# Reshaping a minibinder for a DUF3365 domain-containing protein

Our target is a DUF3365 domain-containing protein from Myxococcia.

Target sequence: MRTHSLVAAALLSVACQRSAPPSPTRESDEALLARADSAAVRLSTTLRERLVAAIRSEGPAAAAEVCSRQAPEIVATLRRETGVTVGRSSLRLRSPADAAPSWVDGWLRAQGERPAAGVTGLRVVEGDRARVLRPIAIEGPCLLCHGEPDAIPAEVRAVLAARYPDDRATGYRVGDLRGALWAEATRSSGR

Starting binder sequence: MLLDLDDDDEDDKALFNAYIREELEDAEELLEKAGDEDIREELDDKIFDFEVLFYYAKRYFGESKSARKLLKELYEDAYKSFEEFKEEHKL

Structure prediction before any mutation:
Amino acid sequence: MRTHSLVAAALLSVACQRSAPPSPTRESDEALLARADSAAVRLSTTLRERLVAAIRSEGPAAAAEVCSRQAPEIVATLRRETGVTVGRSSLRLRSPADAAPSWVDGWLRAQGERPAAGVTGLRVVEGDRARVLRPIAIEGPCLLCHGEPDAIPAEVRAVLAARYPDDRATGYRVGDLRGALWAEATRSSGR
Amino acid sequence: MLLDLDDDDEDDKALFNAYIREELEDAEELLEKAGDEDIREELDDKIFDFEVLFYYAKRYFGESKSARKLLKELYEDAYKSFEEFKEEHKL
Repeated sequence: MRTHSLVAAALLSVACQRSAPPSPTRESDEALLARADSAAVRLSTTLRERLVAAIRSEGPAAAAEVCSRQAPEIVATLRRETGVTVGRSSLRLRSPADAAPSWVDGWLRAQGERPAAGVTGLRVVEGDRARVLRPIAIEGPCLLCHGEPDAIPAEVRAVLAARYPDDRATGYRVGDLRGALWAEATRSSGR
Repeated sequence: MLLDLDDDDEDDKALFNAYIREELEDAEELLEKAGDEDIREELDDKIFDFEVLFYYAKRYFGESKSARKLLKELYEDAYKSFEEFKEEHKL
């Protein structure tokens, strides 16, 4: 550059000014997406831990109890603790009361009959709102509750019939798109 | 899996249970040796898959051809997942 003292100082000053610290009052897009995703992961982890514990202590039919009674409470608690609207939604409803938010339902319907492996999730920010969606695949253990009706163990069928008289969440195969794990976060004010 | 699971006799049931038990014992032995927490958590997940399979095989192997087909699919999925995990981590 020109002179070592003047030009170097000016360029360093301009570079420092251009890299001025981010506004302390605004969460970045990356941080907002990470908060949404972290809440979704925490929901998935918490539900898995409860399902594993219930199945190990009471058998696989206990999974229906976790999903019907504990899952709504876990979701509500995580929403309060994180401030993130988090949930888990199915393509085929076990209960009509478990209907997805419109943006999740729209995403699920857009996938059609594609297997989970061919599906990409969602990570978007629009203004102050982030939405994250992770596809959920049918895995082997899922078929104990979601497989062909006459392949579902009798103990599990009895619980499903008692708890979900309008059940439509059977007949899946490994690799099918089961549903979505999702989160919606609103940009927080910095402090 | 080499078994024809269309039949529900006791020899086929016993052999199927033995396949599951072998995988459980392998996974449990690996868990006892593992020090890495992430590896231990994944091994516990593999053990859980085989535990669920073993529970249902003991109770529902003879229920129907569809139940046996499901049990075979569960075994093949769990086995493949466990073999891929072992290969990935050189276990």

Every structure and binding effect we discuss is a computer prediction, not a measurement.

## 1. F48→I + E51→R

We begin on the binder's second helix with F48→I + E51→R, and predicted affinity is far lower. Originally, F48 rests against the target's V52, I55 and R56, while E51 forms a salt bridge with that arginine. The candidate cannot be placed reliably on the target, so we can only infer the cause: isoleucine covers less surface, and R51 probably repels its former partner. The starting binder remains our working design.

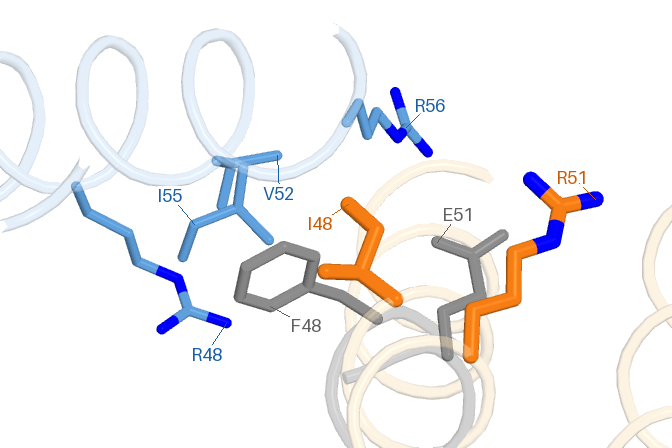
F48→I + E51→R beside target R48, V52, I55 and R56, with old side chains in gray, new ones in orange and target residues in blue. Each close-up shows one of several predicted models, with close polar atoms joined by dashes; the text follows the consensus of the predictions, so the two can differ.

## 2. Y60→F + D77→A

With Y60→F + D77→A, predicted binding is essentially unchanged. Binder Y60 touches target P153 and hydrogen-bonds to target E155, while D77, on the binder's third helix, only grazes target G140 and V174. Neither replacement keeps a lasting contact, which suggests that these interactions contribute little here. We keep the working design.

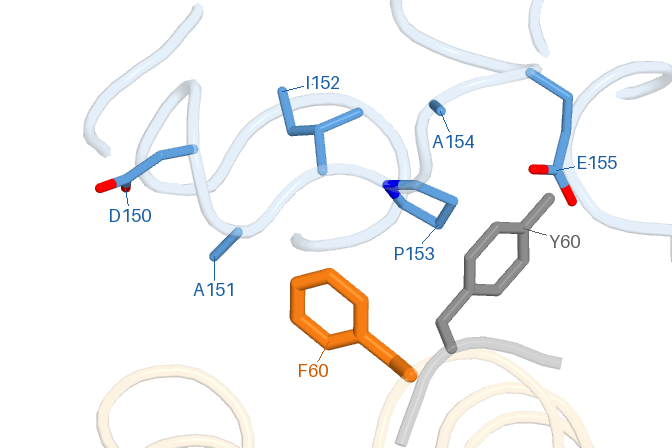
Y60→F beside the target stretch from D150 to E155.

## 3. L70→Q + L74→M

Now take L70→Q + L74→M, both on helix 3. This candidate is predicted to bind far better. Glutamine retains the leucine's contacts with target L143 and A151, and adds hydrogen bonds to the target backbone at L143 and E148. Flexible methionine keeps target G140 and L144 and also reaches L143.

Nearby, binder Y56 trades its contact with target P60 for a hydrogen bond to the backbone of target A151. A closer fit and new polar contacts may both help, but we cannot divide the credit between the swaps. Both enter the working design.

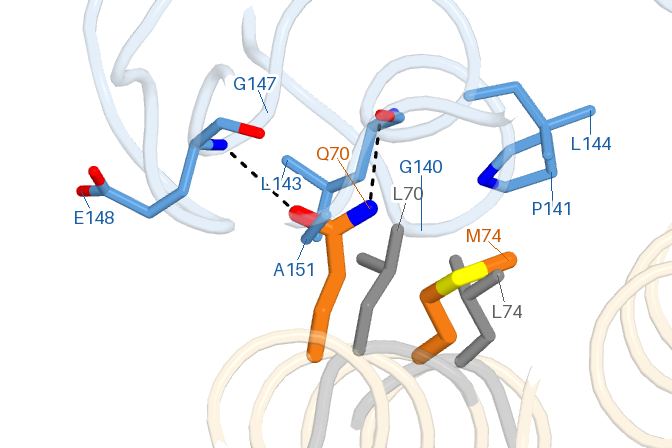
L70→Q + L74→M with target G140, L143, L144, E148 and A151.

## 4. E51→P + Q70→R

For E51→P + Q70→R, computed binding goes down sharply. Beforehand, E51 pairs with target R56 and Q70 bonds to the target backbone. Afterward, there is no trustworthy arrangement of the complex to inspect. Proline may distort helix 2, since it lacks a backbone amide hydrogen, and arginine may be too long for the glutamine's site. Neither swap is kept.

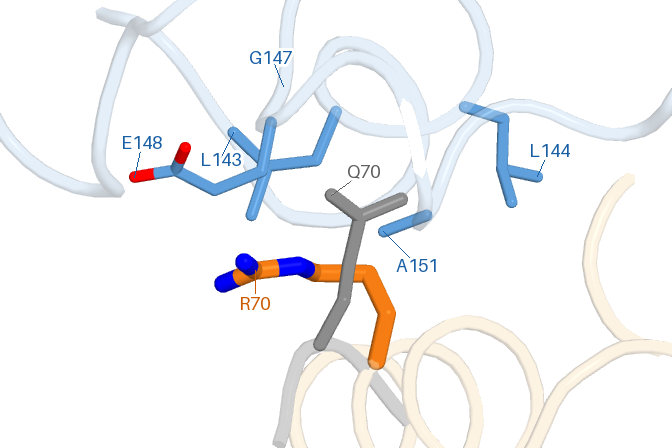
Q70→R near target L143, L144, G147, E148 and A151.

## 5. F48→K + D49→I

Next comes F48→K + D49→I, and predicted binding is greatly reduced. Lysine still lies along target V52 and R56, but it loses target I55 and brings a positive charge close to the arginine. Isoleucine touches target P141, as the aspartate does. Elsewhere, the binder's own V52 shifts from target P141 and L144 toward I55. Repulsion and disturbed packing are plausible causes, and the working design stands.

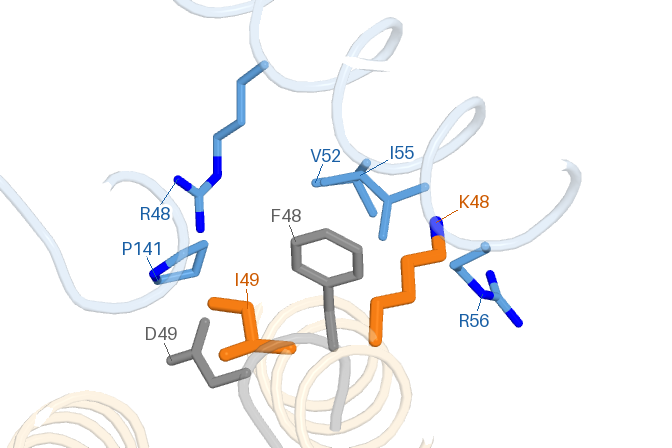
F48→K + D49→I among target R48, V52, I55, R56 and P141.

## 6. D49→N + Y55→W

What about D49→N + Y55→W? Predicted affinity is higher. Tyrosine touches target P60 and hydrogen-bonds to target E155, whereas tryptophan gives up that bond and spreads across the target's P60, P153 and E155. Proline rings generally make good partners for a broad aromatic face.

Asparagine keeps the contact with target P141 while removing a negative charge, which could also help. Binder Y60 gains a hydrogen bond to the backbone of target A154, and binder Q70 switches a backbone bond from target E148 to A151. We carry both swaps forward.

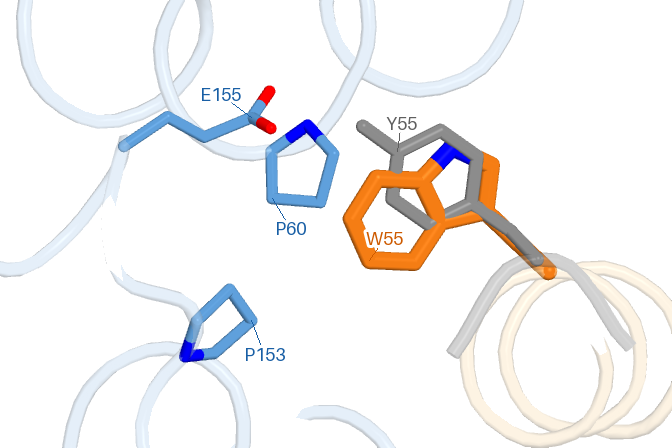
Y55→W with target P60, P153 and E155.

## 7. F48→T + M74→F

The candidate carrying F48→T + M74→F is predicted to bind worse. Threonine keeps target V52 and hydrogen-bonds to target R56, but loses the ring's contacts with target I55 and P141. At binder position 74, phenylalanine adds target P141 to the methionine's contact with G140. That gain apparently fails to replace the lost nonpolar surface, and we leave both swaps behind.

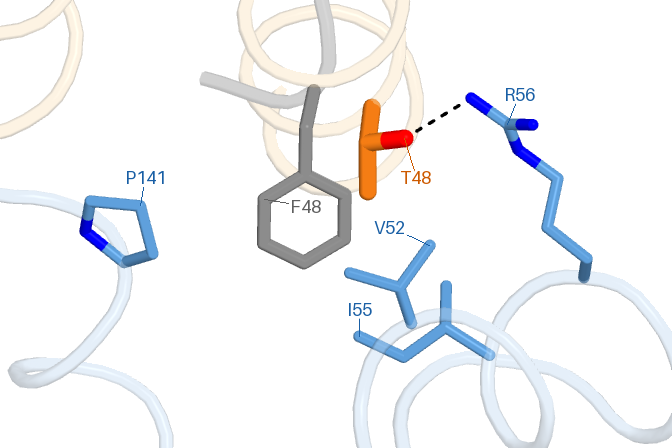
F48→T facing target V52, I55, R56 and P141.

## 8. E51→D + S66→P

After E51→D + S66→P, predicted affinity is about the same. The shorter aspartate loses the salt bridge and only brushes target R56. Proline replaces serine's hydrogen bond to target D150 with simple contact. Neither polar interaction seems essential, then, and the working design stays as it is.

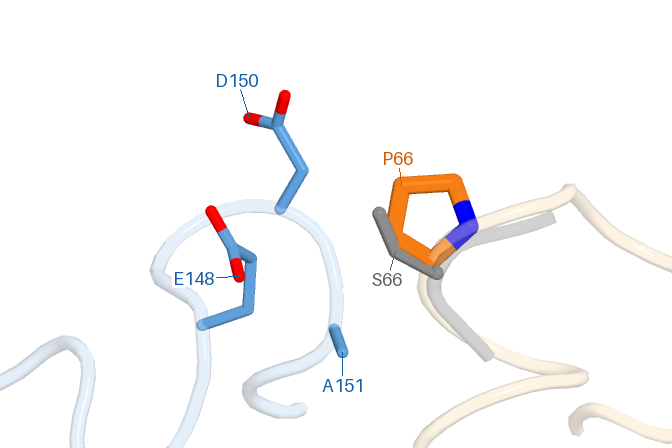
S66→P near target E148, D150 and A151.

## 9. F48→W + E51→N

Consider F48→W + E51→N, for which computed binding goes down. Tryptophan meets the same target residues as phenylalanine, while asparagine loses the salt bridge to target R56. Farther along the helix, binder W55 loses target P153, and binder Y60 loses its bond to target A154.

Because candidate 8 tolerates losing that salt bridge, we might suspect that the bulkier ring nudges the helix out of place. This pair is not retained.

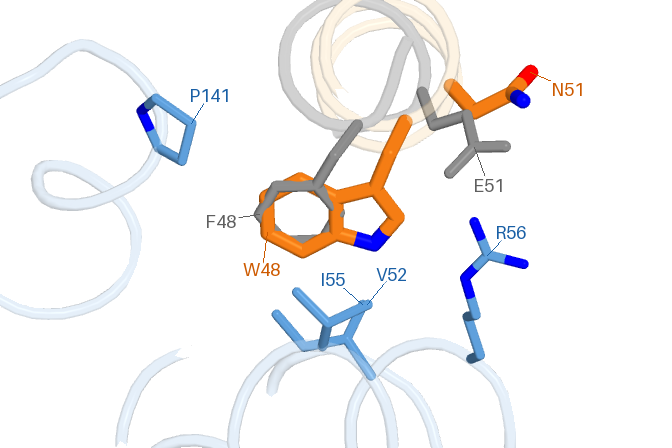
F48→W + E51→N beside target V52, I55, R56 and P141.

## 10. V52→L + D77→E

With V52→L + D77→E in the binder, predicted affinity is lower. Leucine keeps target P141 and L144 and adds P60. Glutamate retains the aspartate's hydrogen bond to the backbone of target G140, though it no longer nestles against that residue. Binder Y60 again loses its bond to target A154. The longer side chains may fit less comfortably, but the contacts offer no clear explanation. We keep neither.

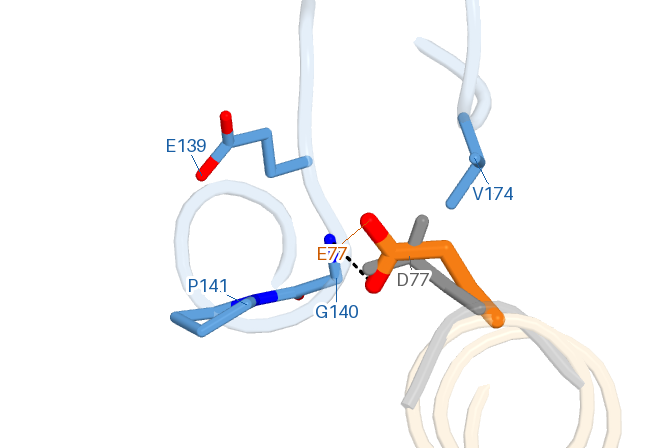
D77→E with target E139, G140, P141 and V174.

## 11. D45→Q + F48→T

Now we have D45→Q + F48→T, and predicted binding is strongly reduced. Glutamine still touches target R48 but cannot supply the aspartate's salt bridge. Threonine again gives up target I55 and P141.

Compare candidate 7, which shares this threonine and falls less far. The difference suggests that the salt bridge matters, although F74 might instead soften the earlier loss. Our working design is unchanged.

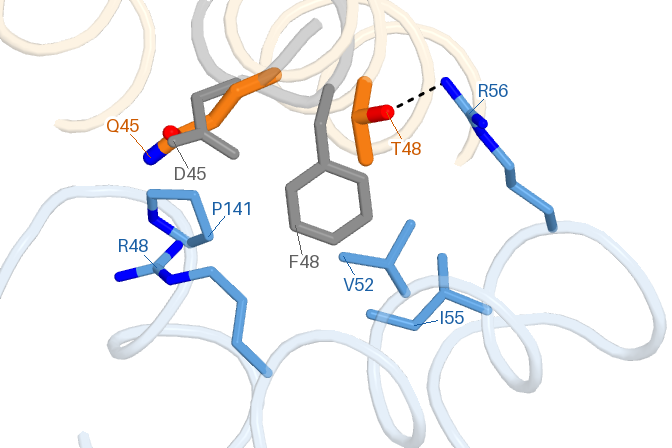
D45→Q + F48→T alongside target R48, V52, I55, R56 and P141.

## 12. F48→R + E73→D

The pair F48→R + E73→D gives a much lower predicted affinity. The binder's new arginine sits near the target's R48 and R56, so repulsion is likely, and the ring's contacts with target I55 and P141 disappear. Binder D44 also loses its salt bridge to target R56. On helix 3, aspartate preserves the glutamate's salt bridge to target R173 but drops its hydrogen bond to the backbone of target V174. Both swaps are set aside.

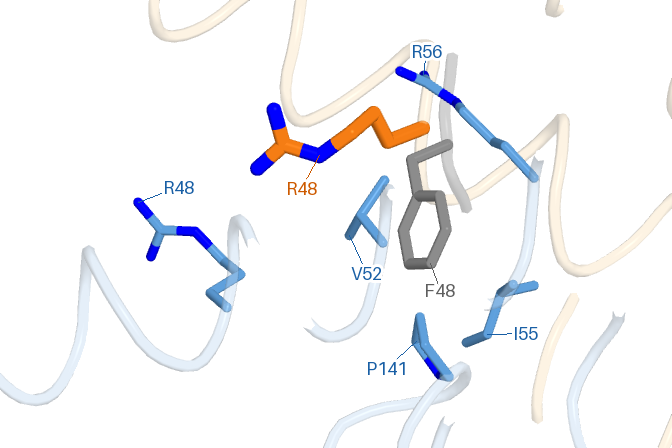
F48→R among the target's R48, V52, I55, R56 and P141.

## 13. A67→H + K69→R

Turning to A67→H + K69→R, we find that computed binding holds roughly steady. Alanine hardly reaches target A151, while histidine leans on it and hydrogen-bonds to the backbone of target D150. Lysine sits near the like-charged target R173, while arginine finds a salt bridge with target E148. These contacts look attractive, yet they bring no evident benefit, so the working design stays.

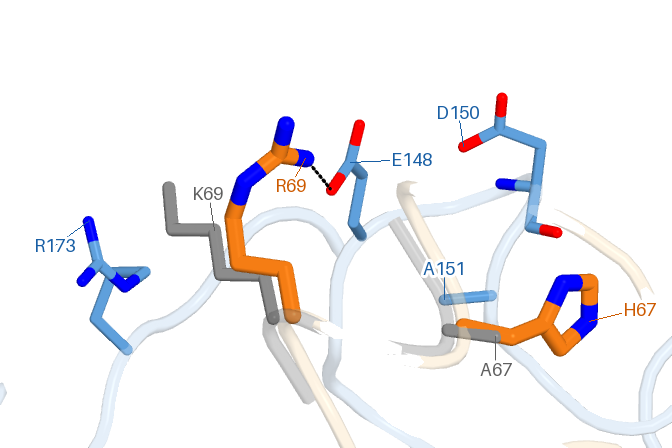
A67→H + K69→R with target E148, D150, A151 and R173.

## 14. N49→R + V52→A

When the binder takes N49→R + V52→A, predicted binding is improved. Arginine keeps the contact with target P141 and extends to a salt bridge with target E139. Notice that binder position 49 has moved from negative through neutral to positive, a direction that plausibly suits this acidic neighbor.

Alanine keeps target P141 but releases target L144, which binder M74 now touches. The smaller side chain may help the helices settle, though neither swap is tested alone. Both join the working design.

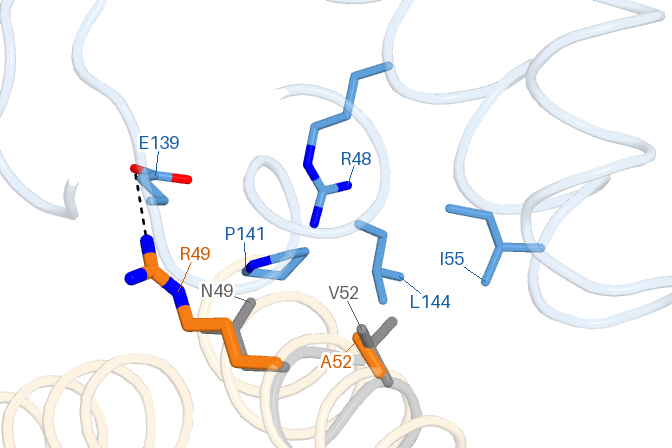
N49→R + V52→A near target R48, I55, E139, P141 and L144.

## 15. D45→E + A67→I

How does D45→E + A67→I fare? It is predicted to bind far worse. Like aspartate, glutamate pairs with target R48 and lies close to the negative target E139. Isoleucine goes beyond alanine's glancing contact to rest on target A151 and P153. Binder Y60 loses its bond to target A154, while binder Q70 regains one to target A151. These modest changes do not explain so large a drop. We retain the working design.

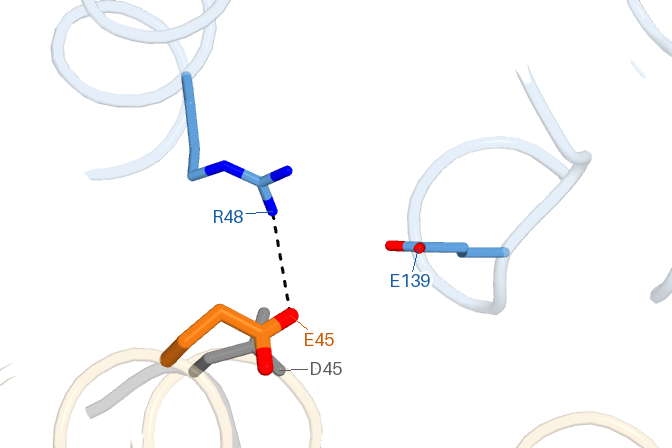
D45→E beside target R48 and E139.

## 16. A67→I + Q70→M

Under A67→I + Q70→M, predicted binding is practically unchanged. Isoleucine firms up the contact with target A151, this time without reaching P153. Methionine gives up glutamine's hydrogen bond to the backbone of target L143, but keeps touching target L143 and A151 and adds L144. Extra nonpolar contact may therefore compensate for the bond. Neither swap goes forward.

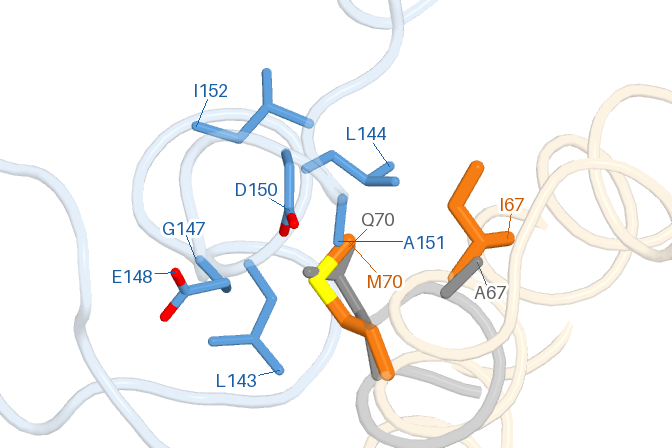
A67→I + Q70→M with target L143, L144, E148, D150 and A151.

## 17. D45→E + E87→K

For D45→E + E87→K, predicted affinity stays about level. Glutamate again preserves the salt bridge to target R48 and remains near target E139, while binder position 87 makes no persistent target contact in either form. Each swap from candidate 15 is thus tolerated with a different partner, hinting that the trouble there lies in their combination. The working design holds.

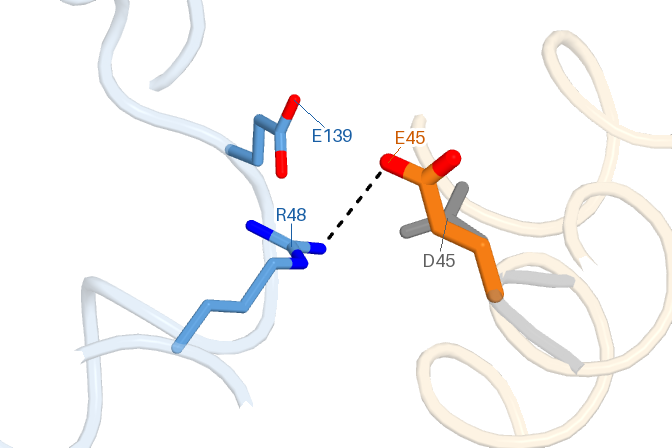
D45→E with the target's R48 and E139.

## What this target wants from a binder

The best design is candidate 14, which differs from the start by D49→R + V52→A + Y55→W + L70→Q + L74→M. It is predicted to bind far better than the starting binder, and its interface is modelled with confidence.

Final binder sequence: MLLDLDDDDEDDKALFNAYIREELEDAEELLEKAGDEDIREELDDKIFRFEALFWYAKRYFGESKSARKQLKEMYEDAYKSFEEFKEEHKL

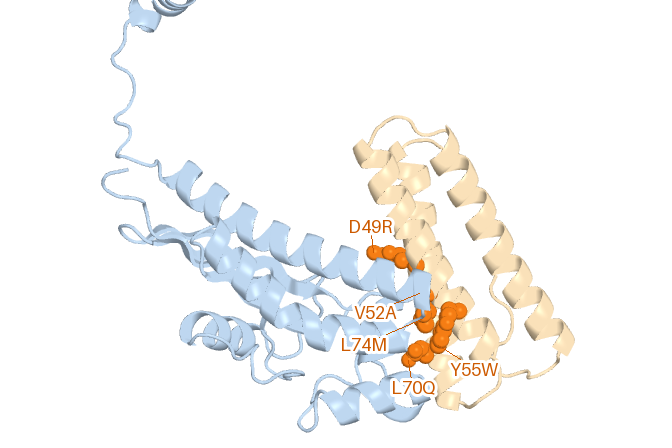
The whole final complex, with the target in pale blue, the binder in pale orange and side chains that differ from the start as orange spheres.

So what should we take home? On binder helix 2, the predictions favor phenylalanine at 48, covering target V52, I55 and P141. Around it they favor complementary charges: acids at 44 and 45 for target R56 and R48, and arginine at 49 for target E139, together with a small residue at 52. Tryptophan at 55 spans target P60 and P153, supported by the binder's tyrosines at 56 and 60.

On helix 3, they favor glutamine at 70 with methionine at 74, fitting along target G140, L143, L144 and A151, although methionine also appears acceptable at 70. Binder E73 pairs with target R173, and binder D77 bonds to the backbone of target G140. Binder positions 66 and 69 seem more permissive.

Since the swaps all come in pairs, these individual preferences are inferences. The most consistent warning concerns binder F48: every candidate that replaces it has lower predicted affinity, whether the newcomer is smaller, larger or positively charged. The predictions also counsel caution about neutralizing binder position 45, lengthening 52 and 77 together, combining glutamate at 45 with isoleucine at 67, or placing proline in the middle of helix 2.